A nanobody against the strand-and-helix patch of UPF0235 protein DIC20_05190

One tyrosine marks out this site: it is the only aromatic residue in the patch of the target that the nanobody addresses. It sits on a helix beside a glutamate, a leucine and a lysine. Alongside runs a strand edge whose backbone can pair with a binder loop, flanked by leucines and joined by a short turn. The target is UPF0235 protein DIC20_05190, from an unclassified member of Candidatus Dependentiae. Everything below, structures and outcomes alike, is computed; nothing has been measured, and whether any of these designs really binds is unknown.

Target sequence: MFLIIDVKVMPQSGRQSFQLDKNGQLKCYLTSAPEKGKANQELIKFVAKILKIPQHHIELVSGQTTRLKKLKIFTKLTYEQFLKLVLELIIH
Starting nanobody: QVQLQQSGGGLVQAGGSLRLSCAASGRASSGLLYGWFRQAPGKEREFVGGIIVILGTTTYADSVRGRFTISRDDAKATVYLQMNSLKPEDTAVYYCATLGYPGPVNIPSNYEIWGQGTQVTVSS

Here is the predicted structure of the unmutated complex.
């Protein structure tokens, strides 16, 4: 089972975070410079940390050189569960 | 099987109000985004407004901002469009749609499941 996640990466931020904007775009703020796949490596590591999964369960399908990235994540999580984790929302 | 059941609508005088309902069932009840769109005769379908369920945030087209309000009843899995101060140019078939993952709220081609449409007619 896997999720396909479209995310816009915002590099050179002061901290790592996810945000879902009012237009429905999922954004990921990262601290690294935008060059040479550094943001890609940080994105994968950050997602793996949040989901508590191995990094090799996260595949960068497209967007190697652009800010709009497509990830394939091997997980049992639903989209809702994924979003609640990355957005740090409380499940009630 | 209909996953987004629309109701409400009809004929109303200019300045009047209507409330449209969009009741989700099946896979549509797990929608993360709900959008309202409208299509007048001879025109392309246009964005009216939308709601991002997990955040509760709403966004509206400029033409309806301040007059239309979107809300959701989570227990009933139903999204509402409250239309106030209606104008003849609001006359259209209104559609609700939903998407189960994040994406642009205002682009019709991104939505996976569509309601059947509800006619709204505003007479002058």
């Amino acid at each position: 089972m896997f999720l396909i996640i479209d995310v816009k990466v915002m590099p050179q931020s002061g901290r790592q975070s996810f945000q879902l904007d009012k237009n429905g775009q999922l954004k990921c703020y990262l601290t690294s410079a935008p060059e040479k796949g550094k943001a890609n490596q940080e994105l994968i590591k950050f997602v793996a940390k949040i989901l508590k999964i191995p990094q090799h369960h996260i595949e960068l399908v497209s967007g190697q050189t652009t800010r709009l990235k497509k990830l394939k994540i091997f997980t049992k999580l639903t989209y809702e569960q994924f979003l609640k984790l990355v957005l740090e929302l409380i499940i009630h | 099987q209909v996953q987004l059941q629309q109701s409400g609508g009809g004929l109303v005088q200019a300045g009047g109000s209507l409330r449209l309902s969009c009741a989700a069932s099946g896979r549509a009840s797990s929608g993360l985004l709900y959008g309202w769109f409208r299509q007048a005769p001879g025109k392309e379908r246009e964005f009216v407004g939308g709601i991002i369920v997990i955040l509760g945030t709403t966004t509206y087209a400029d033409s309806v901002r301040g007059r239309f309000t979107i809300s959701r009843d989570d227990a009933k899995a139903t999204v509402y469009l409250q239309m106030n101060s209606l104008k003849p140019e609001d006359t259209a078939v209104y559609y609700c749609a939903t998407l189960g993952y994040p994406g642009p709220v205002n682009i019709p081609s991104n939505y996976e499941i569509w309601g059947q449409g509800t006619q709204v007619t505003v007479s002058s």

Numbering is sequential along each chain, not an antibody scheme. On the target, the tyrosine is Y79, its helix neighbors are E80, L83 and K84, and the strand edge and turn run from L20 to L26. The binder reaches them with its three variable loops, CDR1, CDR2 and CDR3. Each step below is compared with the incumbent, the best design so far.

1. In CDR3, G100F and V105L are made together, and the modelled interface improves. Both swaps are carried forward. Binder F100 only grazes target Y79, much as G100 did. L105 keeps what V105 had: a backbone-to-backbone hydrogen bond with N23 and contact with that residue. Elsewhere, L32 loses L83 and I54 loses K84, so the contacts do not explain the gain. Extra nonpolar bulk may contribute, but the two swaps are not separated.

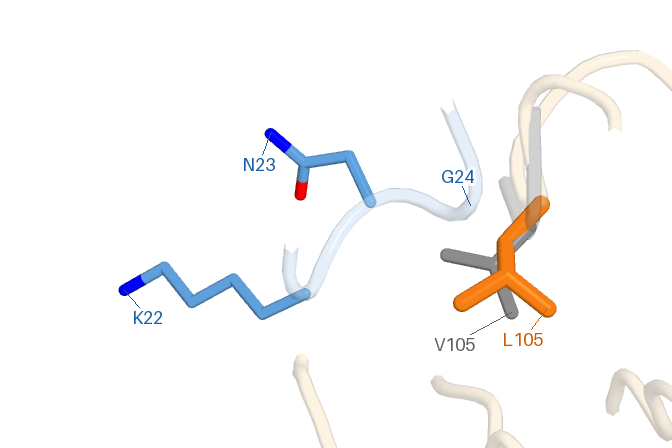
V105L beside target residues K22, N23 and G24, with the old side chain in gray, the new one in orange and the target in blue. These views use one predicted model apiece and draw its polar contacts as dashes; some don't hold up in repeat predictions, and the text doesn't count them.

2. G103A, also in CDR3, is a single swap, and it is predicted to boost binding. It joins the incumbent. Residue 103 pairs backbone to backbone with target G24, and it does so equally with glycine or alanine. The only addition is a methyl group, which is evidently small enough to leave that pairing intact in the model. The listed contacts do not show where the benefit comes from.

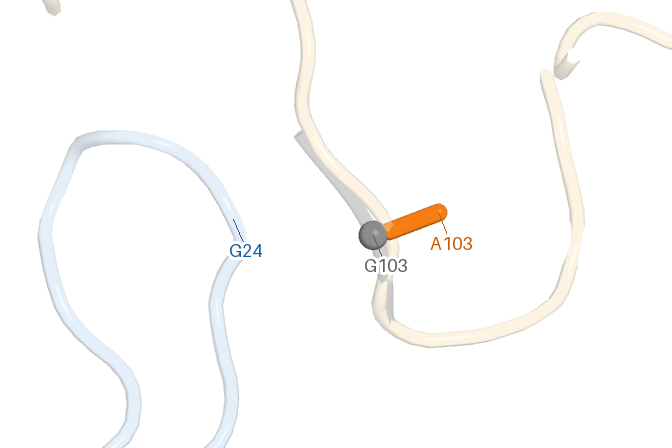
G103A beside target residue G24.

3. L32I in CDR1 comes with L55W in CDR2, and the pair is expected to be a much weaker binder. The incumbent stands. Before the change, L32 lies against target Y79 and E80, while L55 covers L20. Afterward the model gives no reliable placement for either new side chain. Tryptophan is far bulkier than leucine and may not fit over L20, though this step cannot say which swap does the harm.

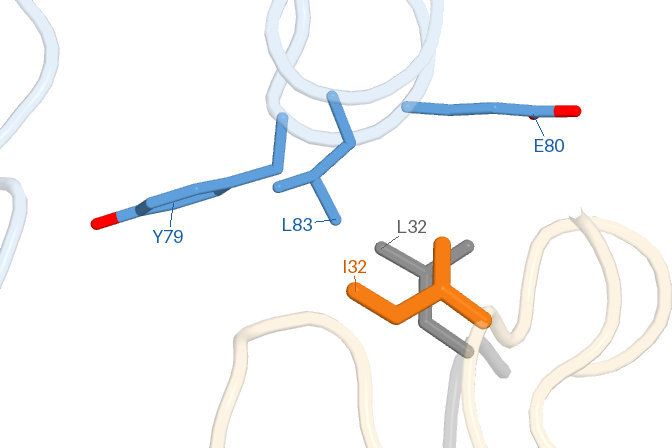
L32I beside target residues Y79, E80 and L83.

4. S29A, in CDR1, leaves predicted affinity about where it was, and the incumbent is kept. Neither the serine nor the alanine makes a steady contact with the target. Losing a hydroxyl that touches nothing there would be expected to matter little.

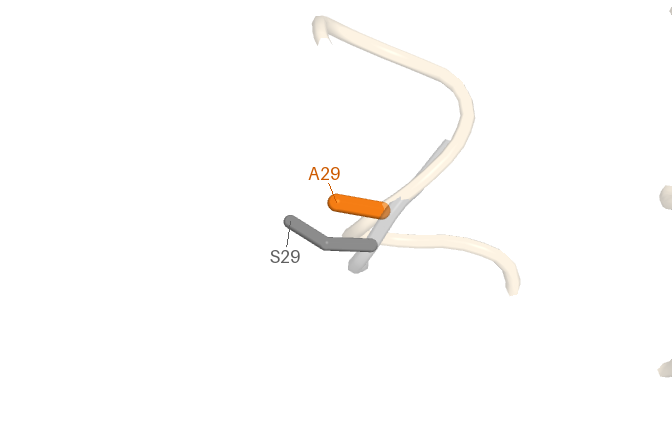
S29A, with no target residue close enough to be drawn.

5. A103G and N106G, both in CDR3, are strongly disfavored by the calculation as a pair, so the incumbent remains. G103 still pairs through its backbone with target G24, and residue 106 has no steady contact before or after. The contacts therefore do not explain the size of the drop. A103G undoes a swap that helped on its own, so some loss is unsurprising; whether N106G supplies the rest is not isolated.

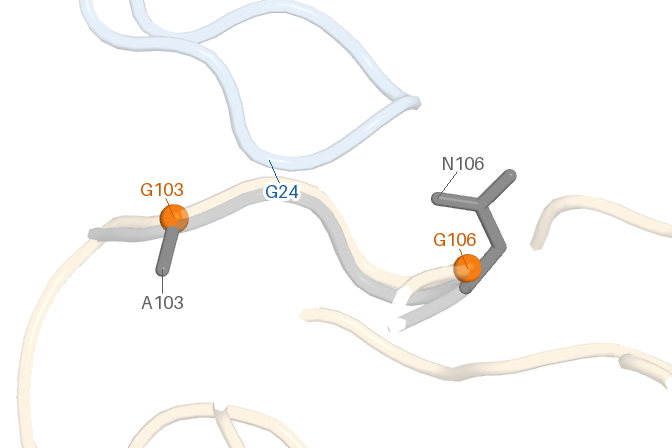
A103G and N106G near target residue G24.

6. With L32R in CDR1 and I52Y in CDR2, the modelled interface deteriorates badly. Neither swap is kept. L32 had rested on target Y79 and E80, and I52 on L20 and the K22 side of the turn; the replacements have no dependable position. Arginine might have been drawn to the acidic E80, but any such attraction does not rescue the pair. A likely cost is the loss of compact nonpolar side chains at both places.

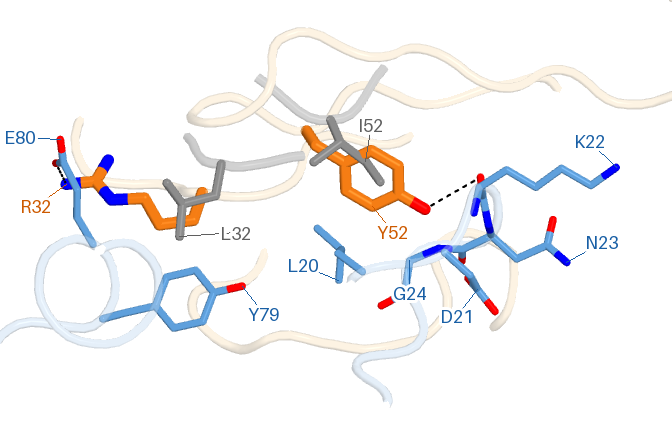
I52Y and L32R around target residues L20, K22, Y79 and E80.

7. T59Y in CDR2 and P104L in CDR3 together are predicted to diminish binding sharply, and the incumbent holds. In that design T59 makes only light contact with target K22 and N23, and P104 only light contact with N23 and G24. After the swaps, neither residue can be placed with any assurance. Tyrosine is much larger than threonine and may crowd the turn, but P104L could share the blame.

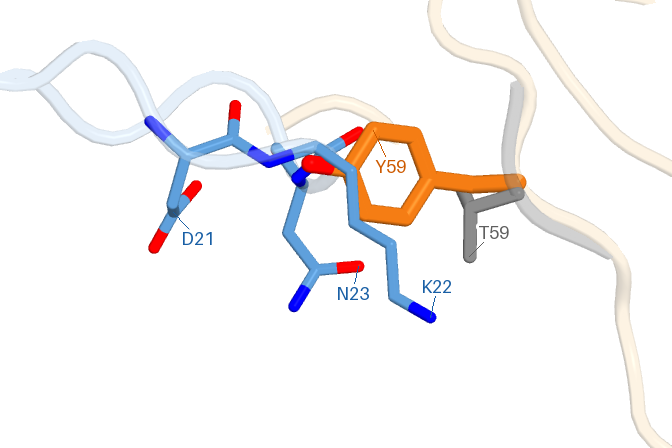
T59Y laid onto the earlier design's pose, beside target residues D21, K22 and N23.

8. P102K and L105W, two CDR3 swaps, bring a much lower predicted affinity, and the incumbent is unchanged. P102 had been set against target L83, while L105 held N23 through both its backbone and its side chain. The model no longer places either position securely. Lysine puts a charge where the partner is a nonpolar leucine, which is a plausible cost; the bulk of tryptophan is another, and the step does not divide them.

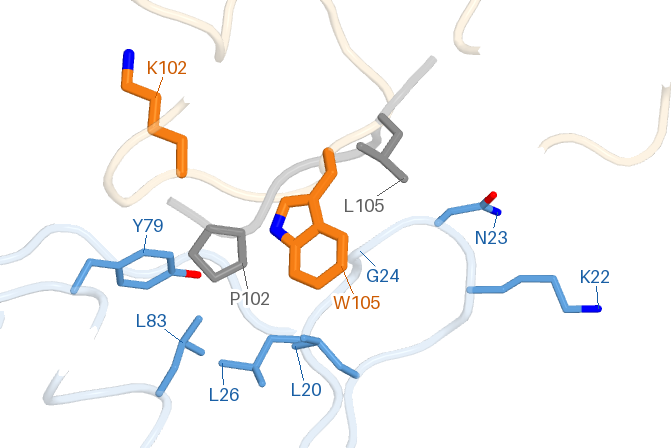
L105W and P102K among target residues N23, G24, L26 and L83.

9. L55V in CDR2 stands alone, and it is expected to be a far weaker binder. The incumbent keeps its leucine. L55 covers target L20, whereas V55 loses that contact and merely brushes L89. Valine is just as nonpolar but smaller, so the likeliest fault is reach rather than polarity.

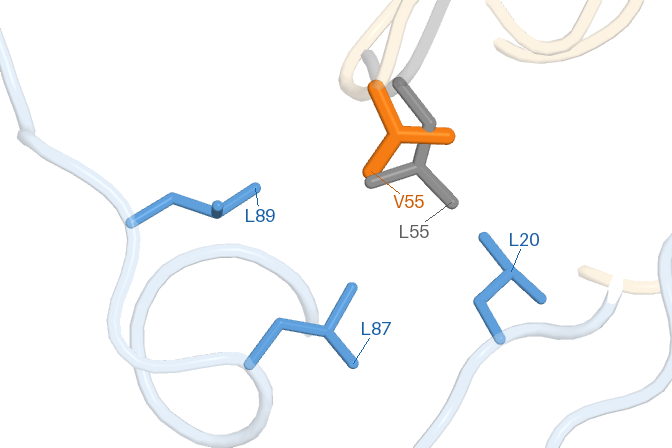
L55V beside target residues L20, L87 and L89.

10. L55F tries the same CDR2 position with a larger side chain, and the calculation heavily disfavors it. The incumbent stays. The leucine's contact with target L20 is not replaced by any trustworthy placement of the phenylalanine. Since a smaller nonpolar residue also fails here, the spot seems to depend on leucine's particular size and shape.

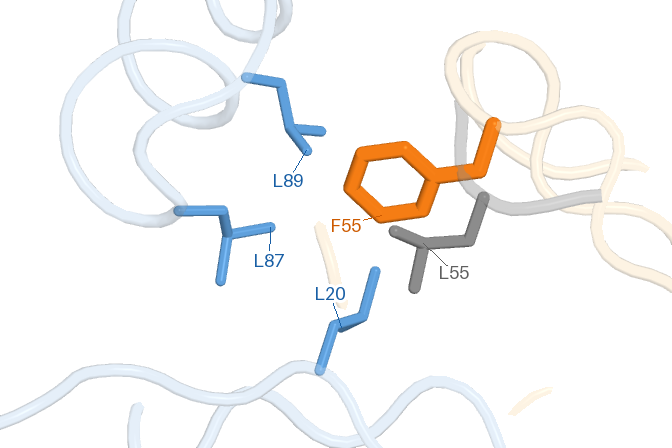
L55F beside target residues L20, L87 and L89.

11. I54K and T57I, both in CDR2, give a modelled interface that deteriorates severely, so neither is adopted. I54 had been nestled against target K84 and L89, and T57 lightly touching K22. Both contacts vanish from any reliable model. Lysine at 54 would bring a positive charge toward the positive K84, a probable source of repulsion, although T57I may also contribute.

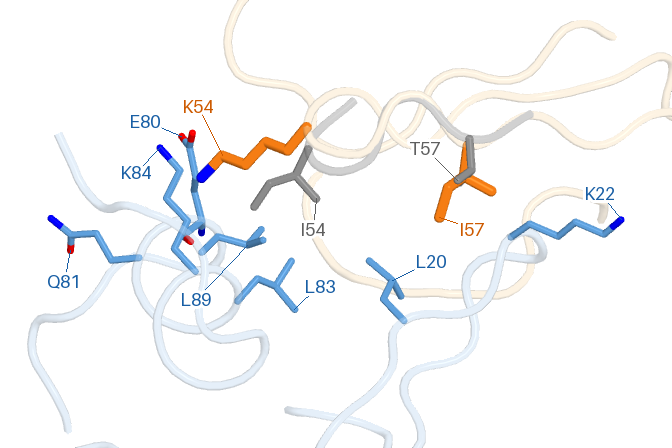
I54K and T57I laid onto the earlier design's pose, near target residues K22, L83, K84 and L89.

12. I52V and I54L, again in CDR2, are favored by the calculation, and both pass into the incumbent. V52 keeps the contacts of I52 with target L20 and K22. L54 exchanges K84 and L89 for L83, and L33 in CDR1 gains contact with G24. Both positions stay nonpolar and change only in size or shape, so a better fit is a reasonable inference. Which swap matters more is unresolved.

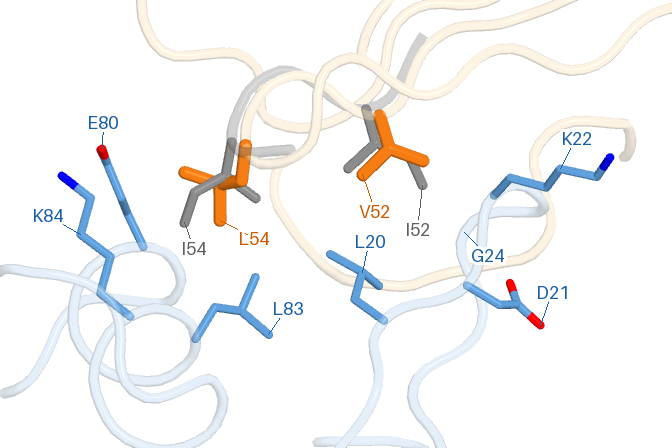
I52V and I54L among target residues L20, K22, L83 and K84.

13. L55F returns, now with Y101F in CDR3, and predicted affinity is much lower. The incumbent is untouched. L55 had covered target L20 and Y101 had lain against Y79; neither replacement has a firm position. Because L55F alone did as badly in an earlier incumbent, it may account for the whole loss. The step therefore says little about removing the tyrosine's hydroxyl.

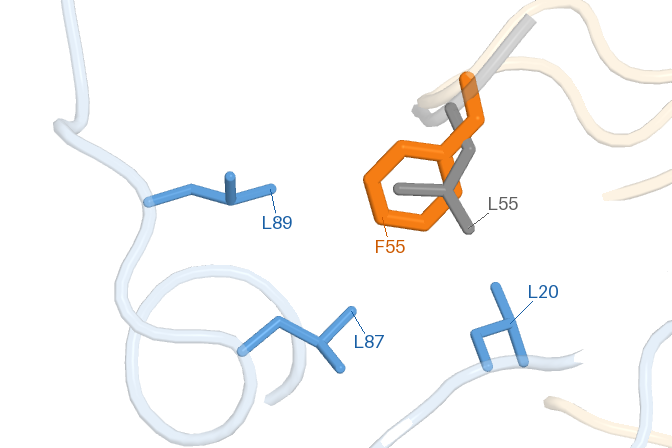
L55F beside target residues L20, L87 and L89.

14. L55A and T59V, both in CDR2, are expected to make a much weaker binder, and the incumbent survives. L55 gives up its cover of target L20. T59, which now hydrogen-bonds to the backbone of K22 and to N23, gives up both bonds. Alanine is too small to replace leucine's bulk, and valine has no hydroxyl; either lack could be costly, and they are not told apart.

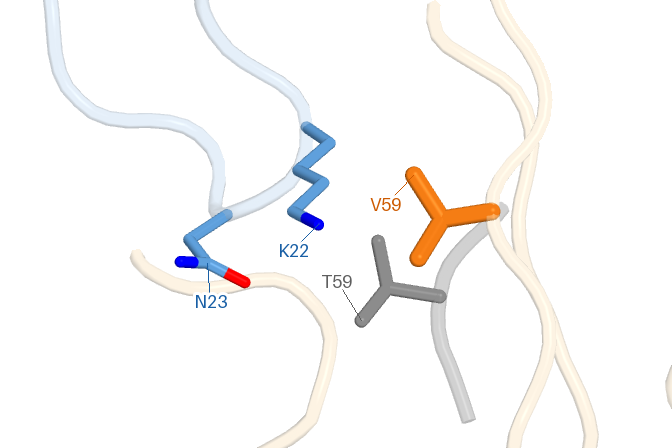
T59V beside target residues K22 and N23.

15. L33I in CDR1 and L105E in CDR3 are together predicted to diminish binding greatly. Neither is retained. L33 had touched target G24, and L105 had engaged N23 with backbone and side chain. The model offers no sure placement for the replacements. Glutamate swaps a nonpolar side chain for a charged one, the more drastic change in chemistry, but L33I is not cleared.

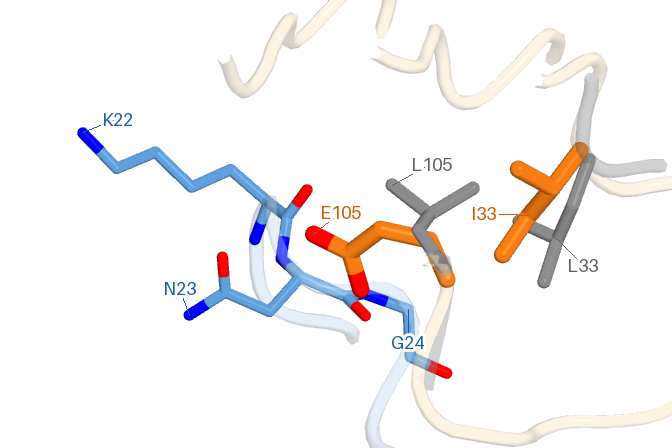
L105E and L33I laid onto the earlier design's pose, beside target residues K22, N23 and G24.

16. Y101L and L105Y, both in CDR3, leave the modelled interface far poorer, and the incumbent persists. Y101 loses its place against target Y79, and L105 its hold on N23. One swap removes an aromatic ring that faced another aromatic residue; the other puts a larger, more polar side chain where leucine sat. Either may be harmful.

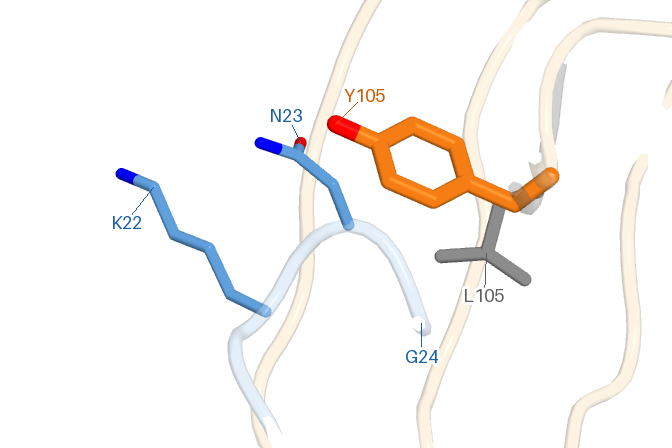
L105Y laid onto the earlier design's pose, beside target residues K22, N23 and G24.

17. T59Q, a lone swap in CDR2, is strongly disfavored by the calculation. The incumbent keeps threonine. T59 hydrogen-bonds to the backbone of target K22 and to N23, while Q59 only lies against K22. Glutamine is polar too, so polarity alone is not enough; its greater length probably suits the spot poorly.

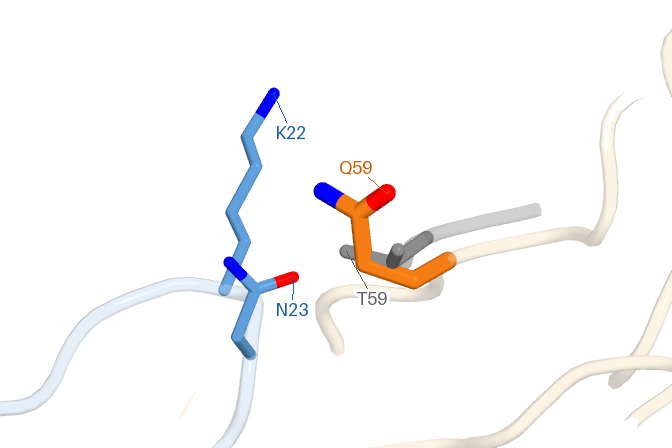
T59Q beside target residues K22 and N23.

18. T59S, at the same position, leaves predicted binding essentially level, and the incumbent is retained. S59 keeps the hydrogen bond to the backbone of target K22 and gains side-chain contact with that residue, but loses the bond to N23. A small hydroxyl-bearing side chain appears to be what matters, with threonine's extra methyl dispensable.

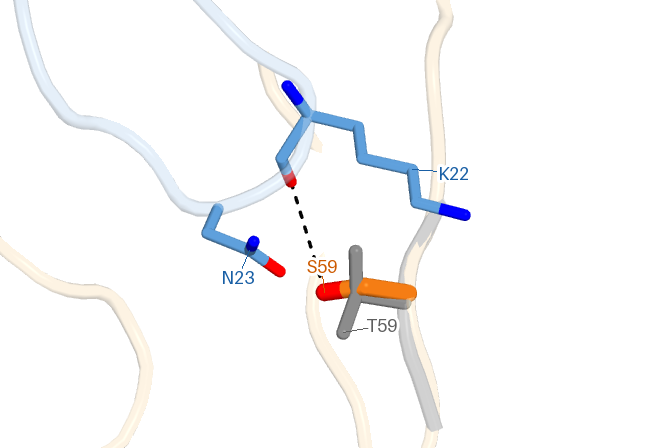
T59S beside target residues K22 and N23.

19. L32S and L33W, neighbors in CDR1, are expected to weaken binding markedly, so the incumbent stands. L32 had rested on target Y79 and E80, and L33 on G24. Neither new side chain is placed reliably. Serine is small and polar, tryptophan very large, and both depart from the medium-sized nonpolar residues they replace; their effects are not separated.

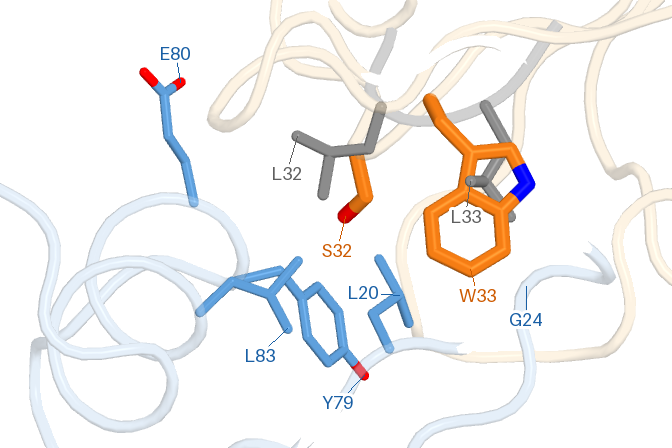
L33W and L32S among target residues G24, Y79, E80 and L83.

The overall best is the incumbent left by step 12. It carries G100F, V105L, G103A, I52V and I54L, and is predicted to be far better than the starting design, with moderate confidence in its modelled interface.

Final nanobody: QVQLQQSGGGLVQAGGSLRLSCAASGRASSGLLYGWFRQAPGKEREFVGGIVVLLGTTTYADSVRGRFTISRDDAKATVYLQMNSLKPEDTAVYYCATLFYPAPLNIPSNYEIWGQGTQVTVSS

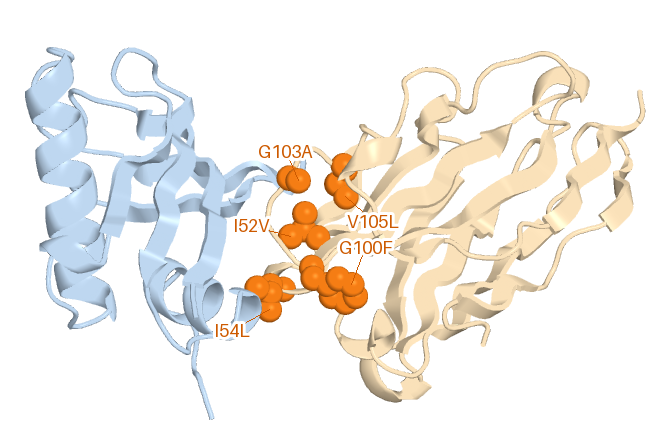
The whole final complex, with the target in pale blue, the binder in pale orange and the side chains that differ from the start as orange spheres.

What this target wants from a binder, as far as the predictions go, is a close nonpolar fit combined with a few well-placed hydrogen bonds. The clearest lessons come from single swaps. Position 55 favors leucine over target L20: valine and phenylalanine each fail alone, and alanine and tryptophan fail in pairs. Position 59 favors a small hydroxyl side chain that bonds to the backbone of K22; threonine and serine are equivalent, and glutamine is too long. Position 103 favors alanine over glycine while its backbone pairs with G24.

Other lessons are less certain because swaps came together. Valine at 52 and leucine at 54 are favored as a pair, against L20, K22 and L83. Leucine at 105, beside N23, is favored alongside F100, while tryptophan, tyrosine and glutamate there all appear in poor pairs. Leucines at 32 and 33, tyrosine at 101 against Y79, and proline at 102 against L26 and L83 are best kept, though no swap at these positions was tested alone.

The predictions advise against charge facing the nonpolar parts of the patch, a lysine near K84, and oversized side chains close to the turn. Position 29 appears free to vary, at least to alanine. N106 deserves caution: it touches nothing steadily, yet its one swap came in a pair that fared badly.